# Minibinder variants against La1-like protein 13

The target is La1-like protein 13 from *Urodacus yaschenkoi*.

Target sequence: FGESCQAGKHIVPVGQQQIDSSTCTLYKCSNYNRKYALETTSCATLKMKSGCRMVPGAATAPFPNCCPMMMCK

Starting minibinder: QYFIERAPADGDHATVTVTFRARNEDTGDVVQATLTERAKFVPDKNGRLHAKVVFEAKFMEDKNGDILSMRAVEIDVEIQNQ

Predicted starting complex, target first:
Amino acid sequence: FGESCQAGKHIVPVGQQQIDSSTCTLYKCSNYNRKYALETTSCATLKMKSGCRMVPGAATAPFPNCCPMMMCK
Amino acid sequence: QYFIERAPADGDHATVTVTFRARNEDTGDVVQATLTERAKFVPDKNGRLHAKVVFEAKFMEDKNGDILSMRAVEIDVEIQNQ
């Protein structure tokens, strides 16, 4: 209550973070002048570049190693 | 680093800082990159403010400066009323 952010099913206390490895997502909650800020960090789509390939992230790795990586050469 | 720079309650921008940590596979050393951007708060359909930014983190470059590996992440800052 009152001292937390709500991230779907997750309750993140102010000043804390939680990793949801099933979605490769990091949640952070901070105090913001009598309000709370939920920072949600997730994988973004990489634009494919010539000479590069996409390597899937490790399914069991904590964020951000669960995100795909573009590897070149 | 787990903080967001506070902005005024009715401010129009947030400063977003993210720290990436990666282990170098060859040396075992932890490499850390800190990126900072400003993002404008925009209300969604329900009036909740969101500031969104995409970071591209370059983890390895060869001797010529060409990127060998990178990841991209999106950060969404939602202001929740209490």
């Amino acid at each position: 209550f009152g001292e937390s952010c709500q991230a779907g099913k997750h309750i993140v206390p102010v000043g804390q973070q939680q990793i949801d490895s099933s979605t490769c997502t990091l949640y952070k909650c901070s105090n913001y002048n009598r309000k709370y800020a939920l920072e949600t960090t997730s994988c973004a789509t990489l634009k494919m570049k010539s000479g590069c390939r996409m390597v899937p992230g490790a399914a069991t790795a904590p964020f951000p190693n669960c995100c795909p990586m573009m590897m070149c050469k | 680093q787990y903080f967001i720079e506070r902005a005024p309650a009715d401010g129009d921008h947030a400063t977003v800082t993210v720290t990436f940590r990666a282990r170098n596979e060859d040396t075992g050393d932890v490499v850390q990159a800190t990126l900072t951007e400003r993002a404008k708060f925009v209300p969604d359909k329900n009036g909740r403010l969101h500031a969104k930014v995409v970071f591209e983190a370059k983890f390895m470059e060869d001797k010529n400066g060409d990127i060998l590996s990178m990841r991209a992440v999106e950060i969404d800052v939602e202001i929740q009323n209490q």

All structures and outcomes here are computed predictions, and no binding has been measured.

## R6E, V77I and Q80L

Binder R6, in strand 1, grazes target Y32, and V77, in strand 8, lies loosely against target A37 to E39. Loop residue Q80 touches target C5 and hydrogen-bonds to the backbones of Q6 and Y36. The variant carrying R6E, V77I and Q80L is predicted to bind neither more strongly nor more weakly, so the start remains the reference, the best design so far. L80 trades the Q6 bond for packing against target Y36 and L38. E6 and I77 both meet target E39, where repulsion between the glutamates may offset the added packing.

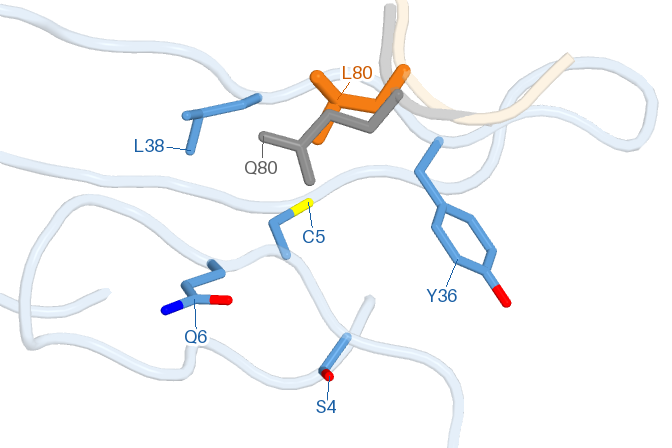
Q80L beside target C5, Q6, Y36 and L38, with the old side chain gray, the new one orange and target residues blue. Here and below, any dashes link polar atoms that lie close in one sampled model; some don't hold up in repeat predictions, and the text doesn't count them.

## L68M and M70W

In strand 7, binder L68 and M70 pair with the backbones of target C72 and M70, respectively, and the binder methionine also touches target L46 and M70. After L68M and M70W, predicted affinity is about the same, and neither is kept. Both backbone bonds persist, while M68 reaches target K73 and W70 rests on target K49, M70 and C72. Pairing through the backbone may explain the tolerance for different side chains.

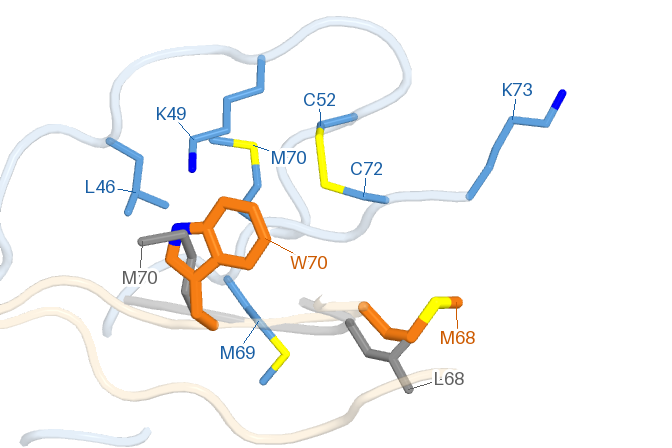
L68M and M70W among target L46, K49, M70, C72 and K73.

## A9N, V77M and I79M

Binder A9, in strand 1, skims target Y32. In strand 8, V77 makes only glancing contacts, while I79 lies against target Y32, K35 and A37. The expectation is that A9N, V77M and I79M leave binding essentially unchanged, so the reference stands. N9 meets target Y32 and N33, M77 meets target Y32 and E39, and M79 keeps the isoleucine's partners. The cost of ordering flexible methionines may cancel the extra contact.

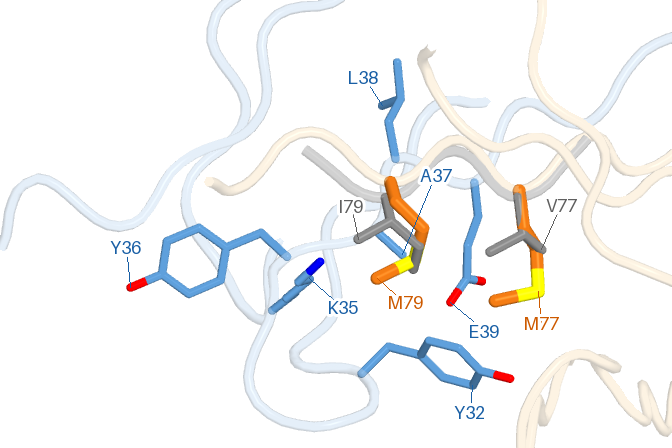
V77M and I79M beside target Y32, K35, A37 and E39.

## Q1N, F3L and P8E

The binder's terminal Q1 brushes target K28. In strand 1, F3 has no consistent partner and P8 grazes target Y32. With Q1N, F3L and P8E, engagement is predicted to be enhanced, and this variant becomes the reference. L3 settles against target F63 and P64, whereas N1 and E8 remain peripheral. Covering that nonpolar patch is a plausible reason, although no mutation is tested alone.

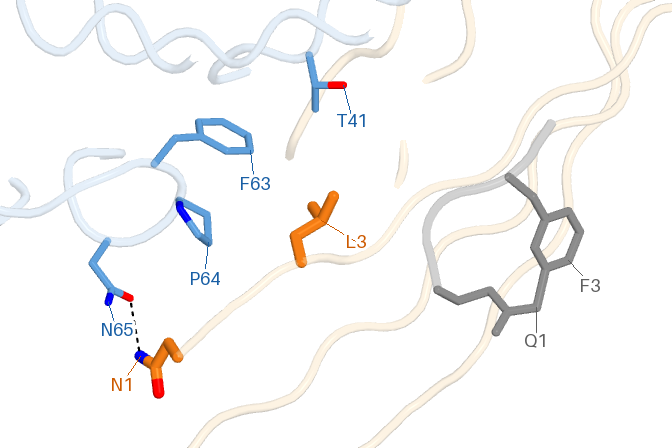
Q1N and F3L near target F63, P64 and N65, with the old binder superimposed on the new pose.

## R71Y, I79W and Q82L

Binder loop residue R71 hydrogen-bonds to the backbone of target C67 and touches M69. I79 rests on target K35, and terminal Q82 skims target Y36. The variant with R71Y, I79W and Q82L is modelled as neither stronger nor weaker than the reference and is set aside. Y71 loses the hydrogen bond but contacts target P64 and M69, W79 spreads over target Y32 and K35 to A37, and L82 finds no lasting partner. Added aromatic packing may be balanced by lost bonds, including that between binder L68 and target C72.

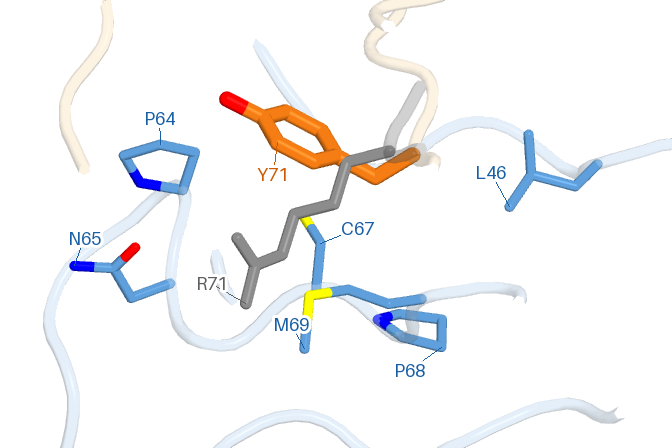
R71Y near target P64, N65, C67 and M69.

## I79L and Q80L

Where binder strand 8 ends, I79 touches target K35, and Q80 contacts target C5, Q6 and Y36. After I79L and Q80L, computed affinity is much the same, and the reference is retained. L79 shifts to target Y32, while L80 gives up the Q6 bond and lies against target C5, Y36 and A37. This looks like an even exchange of contacts.

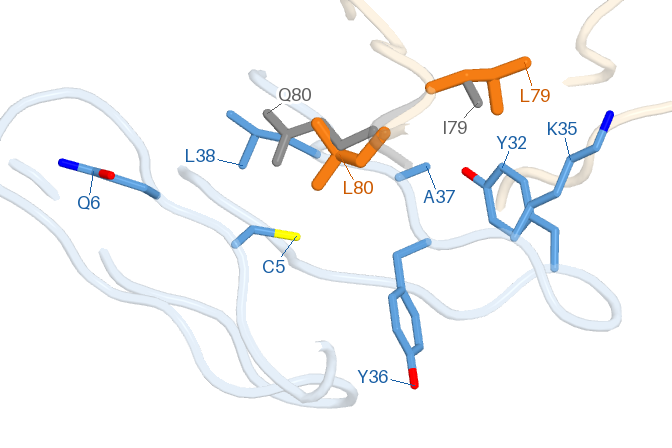
I79L and Q80L beside target C5, Y32, K35, Y36 and A37.

## R71P and Q80L

In the loops flanking binder strand 8, R71 contacts target C67 and M69, and Q80 contacts target C5, Q6 and Y36. The prediction is that R71P and Q80L strengthen binding, and both are carried forward. P71 sits against target C67 and M69. L80 keeps its backbone bond to target Y36 and nestles among C5, Y36, A37 and L38. Proline may stiffen its loop while leucine covers a nonpolar surface. Q80L brings no net gain in the earlier combinations, but their other mutations prevent a clean division of credit.

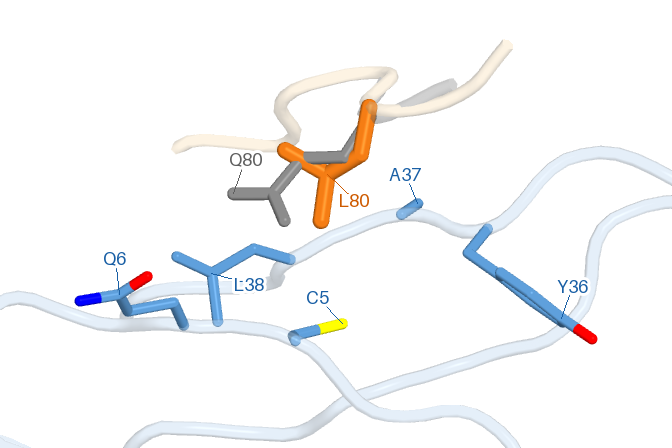
Q80L among target C5, Q6, Y36, A37 and L38.

## I75V and N81D

Binder I75, in strand 8, rests on target T41, and loop residue N81 touches target K35 and Y36. If the binder takes on I75V and N81D, its engagement is expected to be preserved, and neither is adopted. V75 still reaches target T41, while D81 has no stable contact. A smaller β-branched residue seems sufficient at 75, and the contacts at 81 appear dispensable.

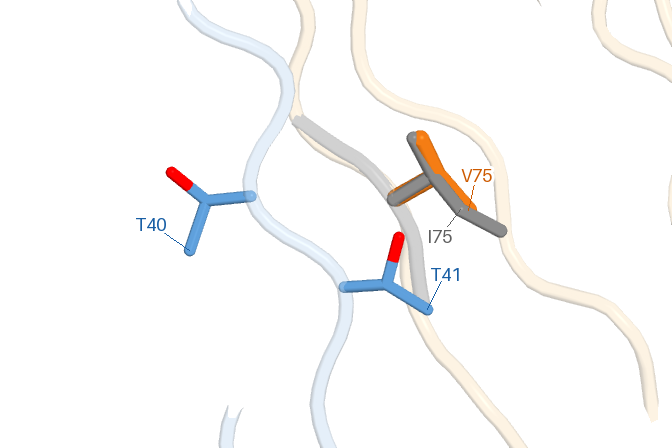
I75V beside target T40 and T41.

## E5P, A9I and A57Q

In binder strand 1, E5 makes a backbone hydrogen bond with target K28 but lies against the like-charged E39, and A9 touches target Y32. Loop residue A57 scarcely reaches target L46 and M70. The variant with E5P, A9I and A57Q is the stronger predicted binder and becomes the reference.

P5 keeps the K28 bond and contacts target L26 and T41, while I9 stays on target Y32. Q57 lies along target M69 and M70 and hydrogen-bonds to the latter's backbone. Relief of repulsion and the new loop anchor could each contribute, and this trial cannot separate them.

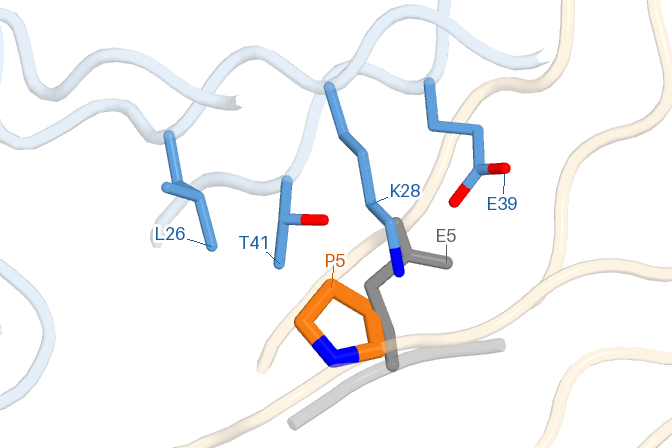
E5P among target L26, K28, E39 and T41.

## E74N, I75T and N81Y

In binder strand 8, E74 pairs with the backbone of target S42 and I75 touches target T41. N81 now only brushes target K35. After E74N, I75T and N81Y, modelled affinity is about the same, leaving the reference in place. N74 adds hydrogen bonds to the backbones of target S42 and C43, T75 bonds to target T41, and Y81 grazes target F1. The new bonds may merely replace bonds to water.

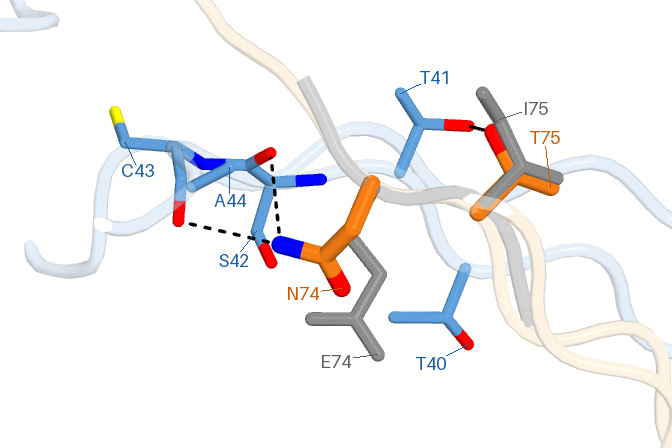
E74N and I75T beside target T41, S42 and C43.

## P5H, M70W and N81L

Binder P5 contacts target L26, K28 and T41, while binder M70 and N81 only skim target M69 and K35, respectively. P5H, M70W and N81L are expected to weaken binding and are dropped. H5 retains the backbone bond, leans on target K28 and hydrogen-bonds to E39, but leaves L26 and T41. Binder L3 also loses target P64, while W70 and L81 make little or no contact. Disturbed packing along strand 1 is a possible cause, though P5H is not isolated.

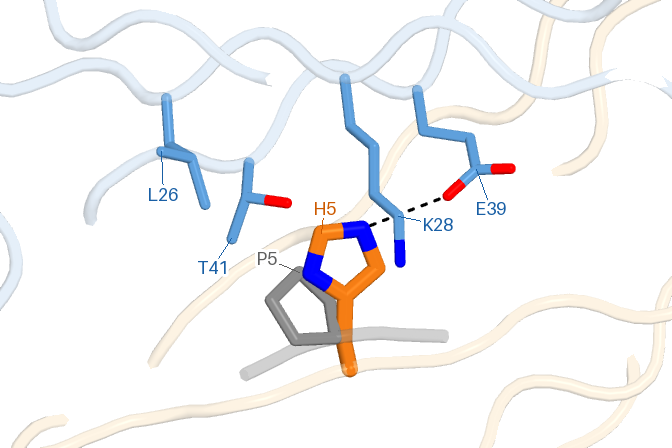
P5H near target L26, K28, E39 and T41.

## P5T and E74S

Binder P5 covers target L26 and T41 from strand 1, and E74 pairs with target S42 from strand 8. With P5T and E74S, engagement is predicted to be preserved, and the reference stays. Both positions keep their backbone bonds, T5 hydrogen-bonds to target E39, and S74 touches target A44. Threonine also gives up proline's packing, so that loss alone seems insufficient to explain the histidine variant.

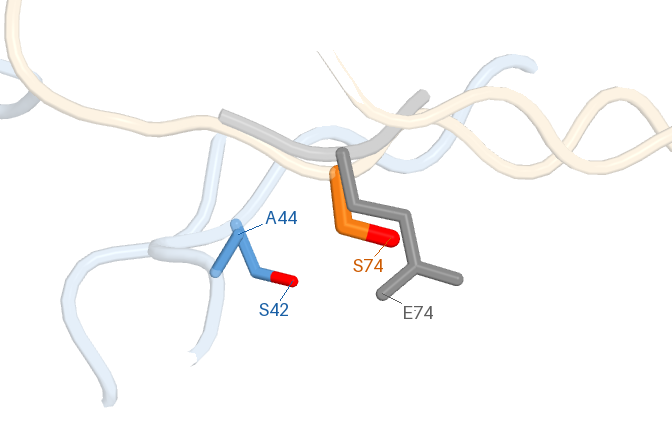
E74S beside target S42 and A44.

## P5E, I9L and N81K

In binder strand 1, P5 rests on target L26 and T41, and I9 on target Y32. N81 grazes target K35. The variant with P5E, I9L and N81K is computed to be neither stronger nor weaker and is not kept. E5 again approaches target E39 but also forms a salt bridge with K28, which may compensate. L9 remains on target Y32, and K81 meets target F1 and Y36. Proline therefore appears optional at position 5.

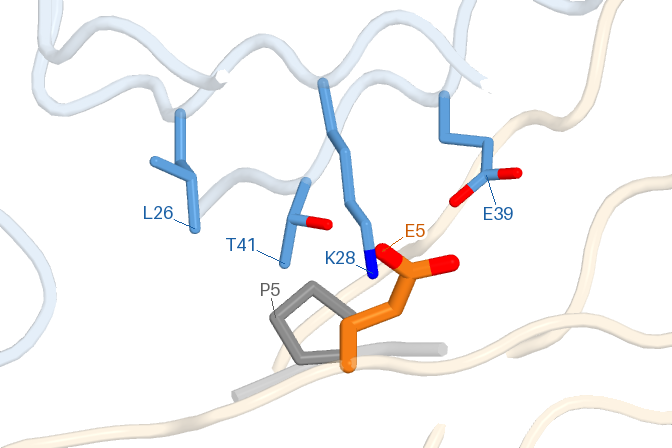
P5E among target L26, K28, E39 and T41.

## L3F, I79L and N81D

Binder L3 lies against target F63 and P64. Near the binder's other end, I79 brushes target Y36 and A37, and N81 target K35. After L3F, I79L and N81D, predicted affinity is essentially unchanged, as is the reference. F3 keeps leucine's partners and adds target L26 and T41, while L79 and D81 contribute little contact. Phenylalanine can evidently occupy this patch too, so the earlier gain need not reflect a preference for leucine.

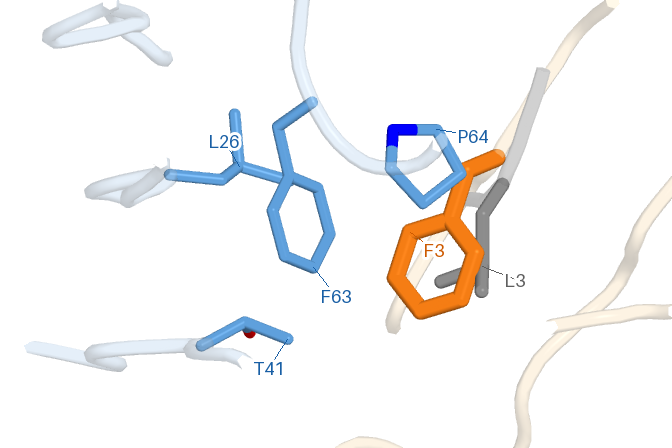
L3F beside target L26, T41, F63 and P64.

## I9L, Q57Y and I75Y

Binder I9 touches target Y32 and I75 touches target T41, while loop residue Q57 contacts target M69 and bonds to the M70 backbone. The prediction is that I9L, Q57Y and I75Y weaken binding, so the reference holds. Y57 contacts target L46, M54 and M70 without the hydrogen bond, and neighbouring binder E56 loses its salt bridge to target K47. L9 adds target K35, and Y75 bonds to target E39. The lost polar contacts may outweigh these additions, although the bulk of Y75 could also matter.

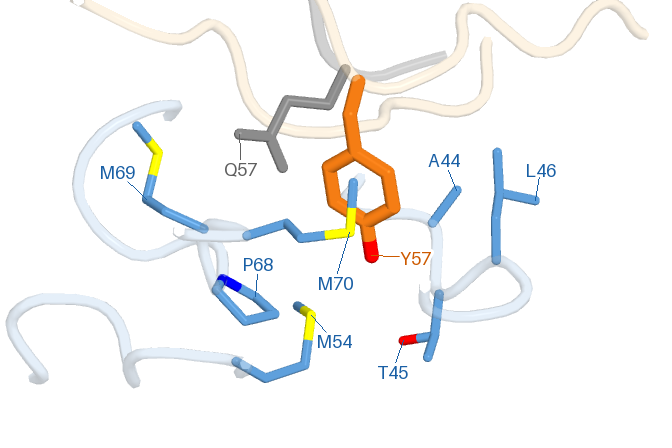
Q57Y among target L46, M54, M69 and M70.

## R6S and Q57M

Binder R6, in strand 1, sits near the like-charged target K28, and Q57 lies along target M69 and M70. If the binder takes on R6S and Q57M, its engagement is expected to be impaired, and neither is retained. S6 removes the charge conflict but hardly reaches the target. M57 still touches both target methionines, yet the hydrogen bond disappears, as does the bridge from binder E56 to target K47. Both replacements of Q57 share these losses, suggesting that packing alone does not suffice here, though neither is tested singly.

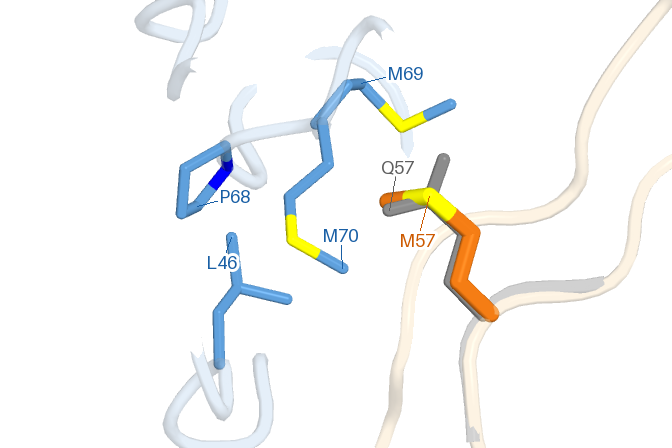
Q57M beside target L46, P68, M69 and M70.

## Q1N, F3L, E5P, P8E, A9I, A57Q, R71P and Q80L together

The best design overall carries these mutations. It ranks far above the start in predicted binding, and its interface is modelled with confidence.

Final sequence: NYLIPRAEIDGDHATVTVTFRARNEDTGDVVQATLTERAKFVPDKNGRLHAKVVFEQKFMEDKNGDILSMPAVEIDVEILNQ

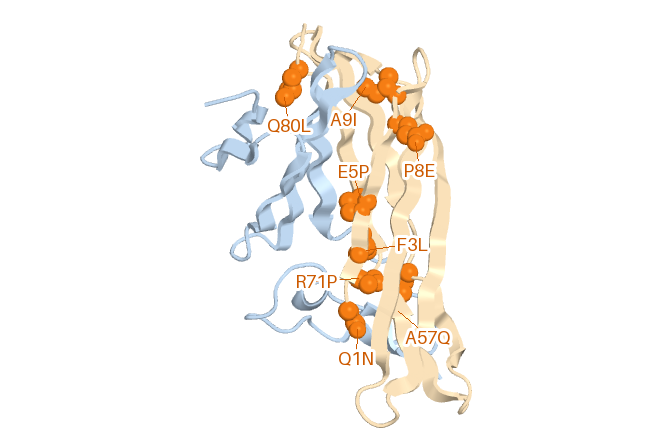
The whole final complex, with the target pale blue, the binder pale orange and side chains that differ from the start as orange spheres.

The predictions favor a binder whose strand 8 pairs with the target backbone, joining binder positions 72, 74, 76 and 78, and loop position 80, to target A44, S42, T40, L38 and Y36, respectively. Modest nonpolar side chains accompany this pairing: P71 on target C67 and M69, V73 on target F63, and L80 on target C5 and Y36. Binder position 75 accepts isoleucine, valine or threonine against target T41.

In binder strand 1, they favor leucine or phenylalanine at 3 for target F63 and P64, and isoleucine or leucine at 9 for target Y32. Position 5 accepts proline, threonine or glutamate, each with a backbone bond to target K28. Elsewhere they favor a glutamine at binder 57 that bonds to the backbone of target M70, flanked by E56 on target K47 and F59 on target M70 and C72.

The changes to avoid, each seen only alongside other mutations, are tyrosine or methionine at binder 57, histidine at 5 and tyrosine at 75. Variants that alter binder positions 68, 70, 77, 79, 81 or 82 show no predicted gain, even where they add contacts.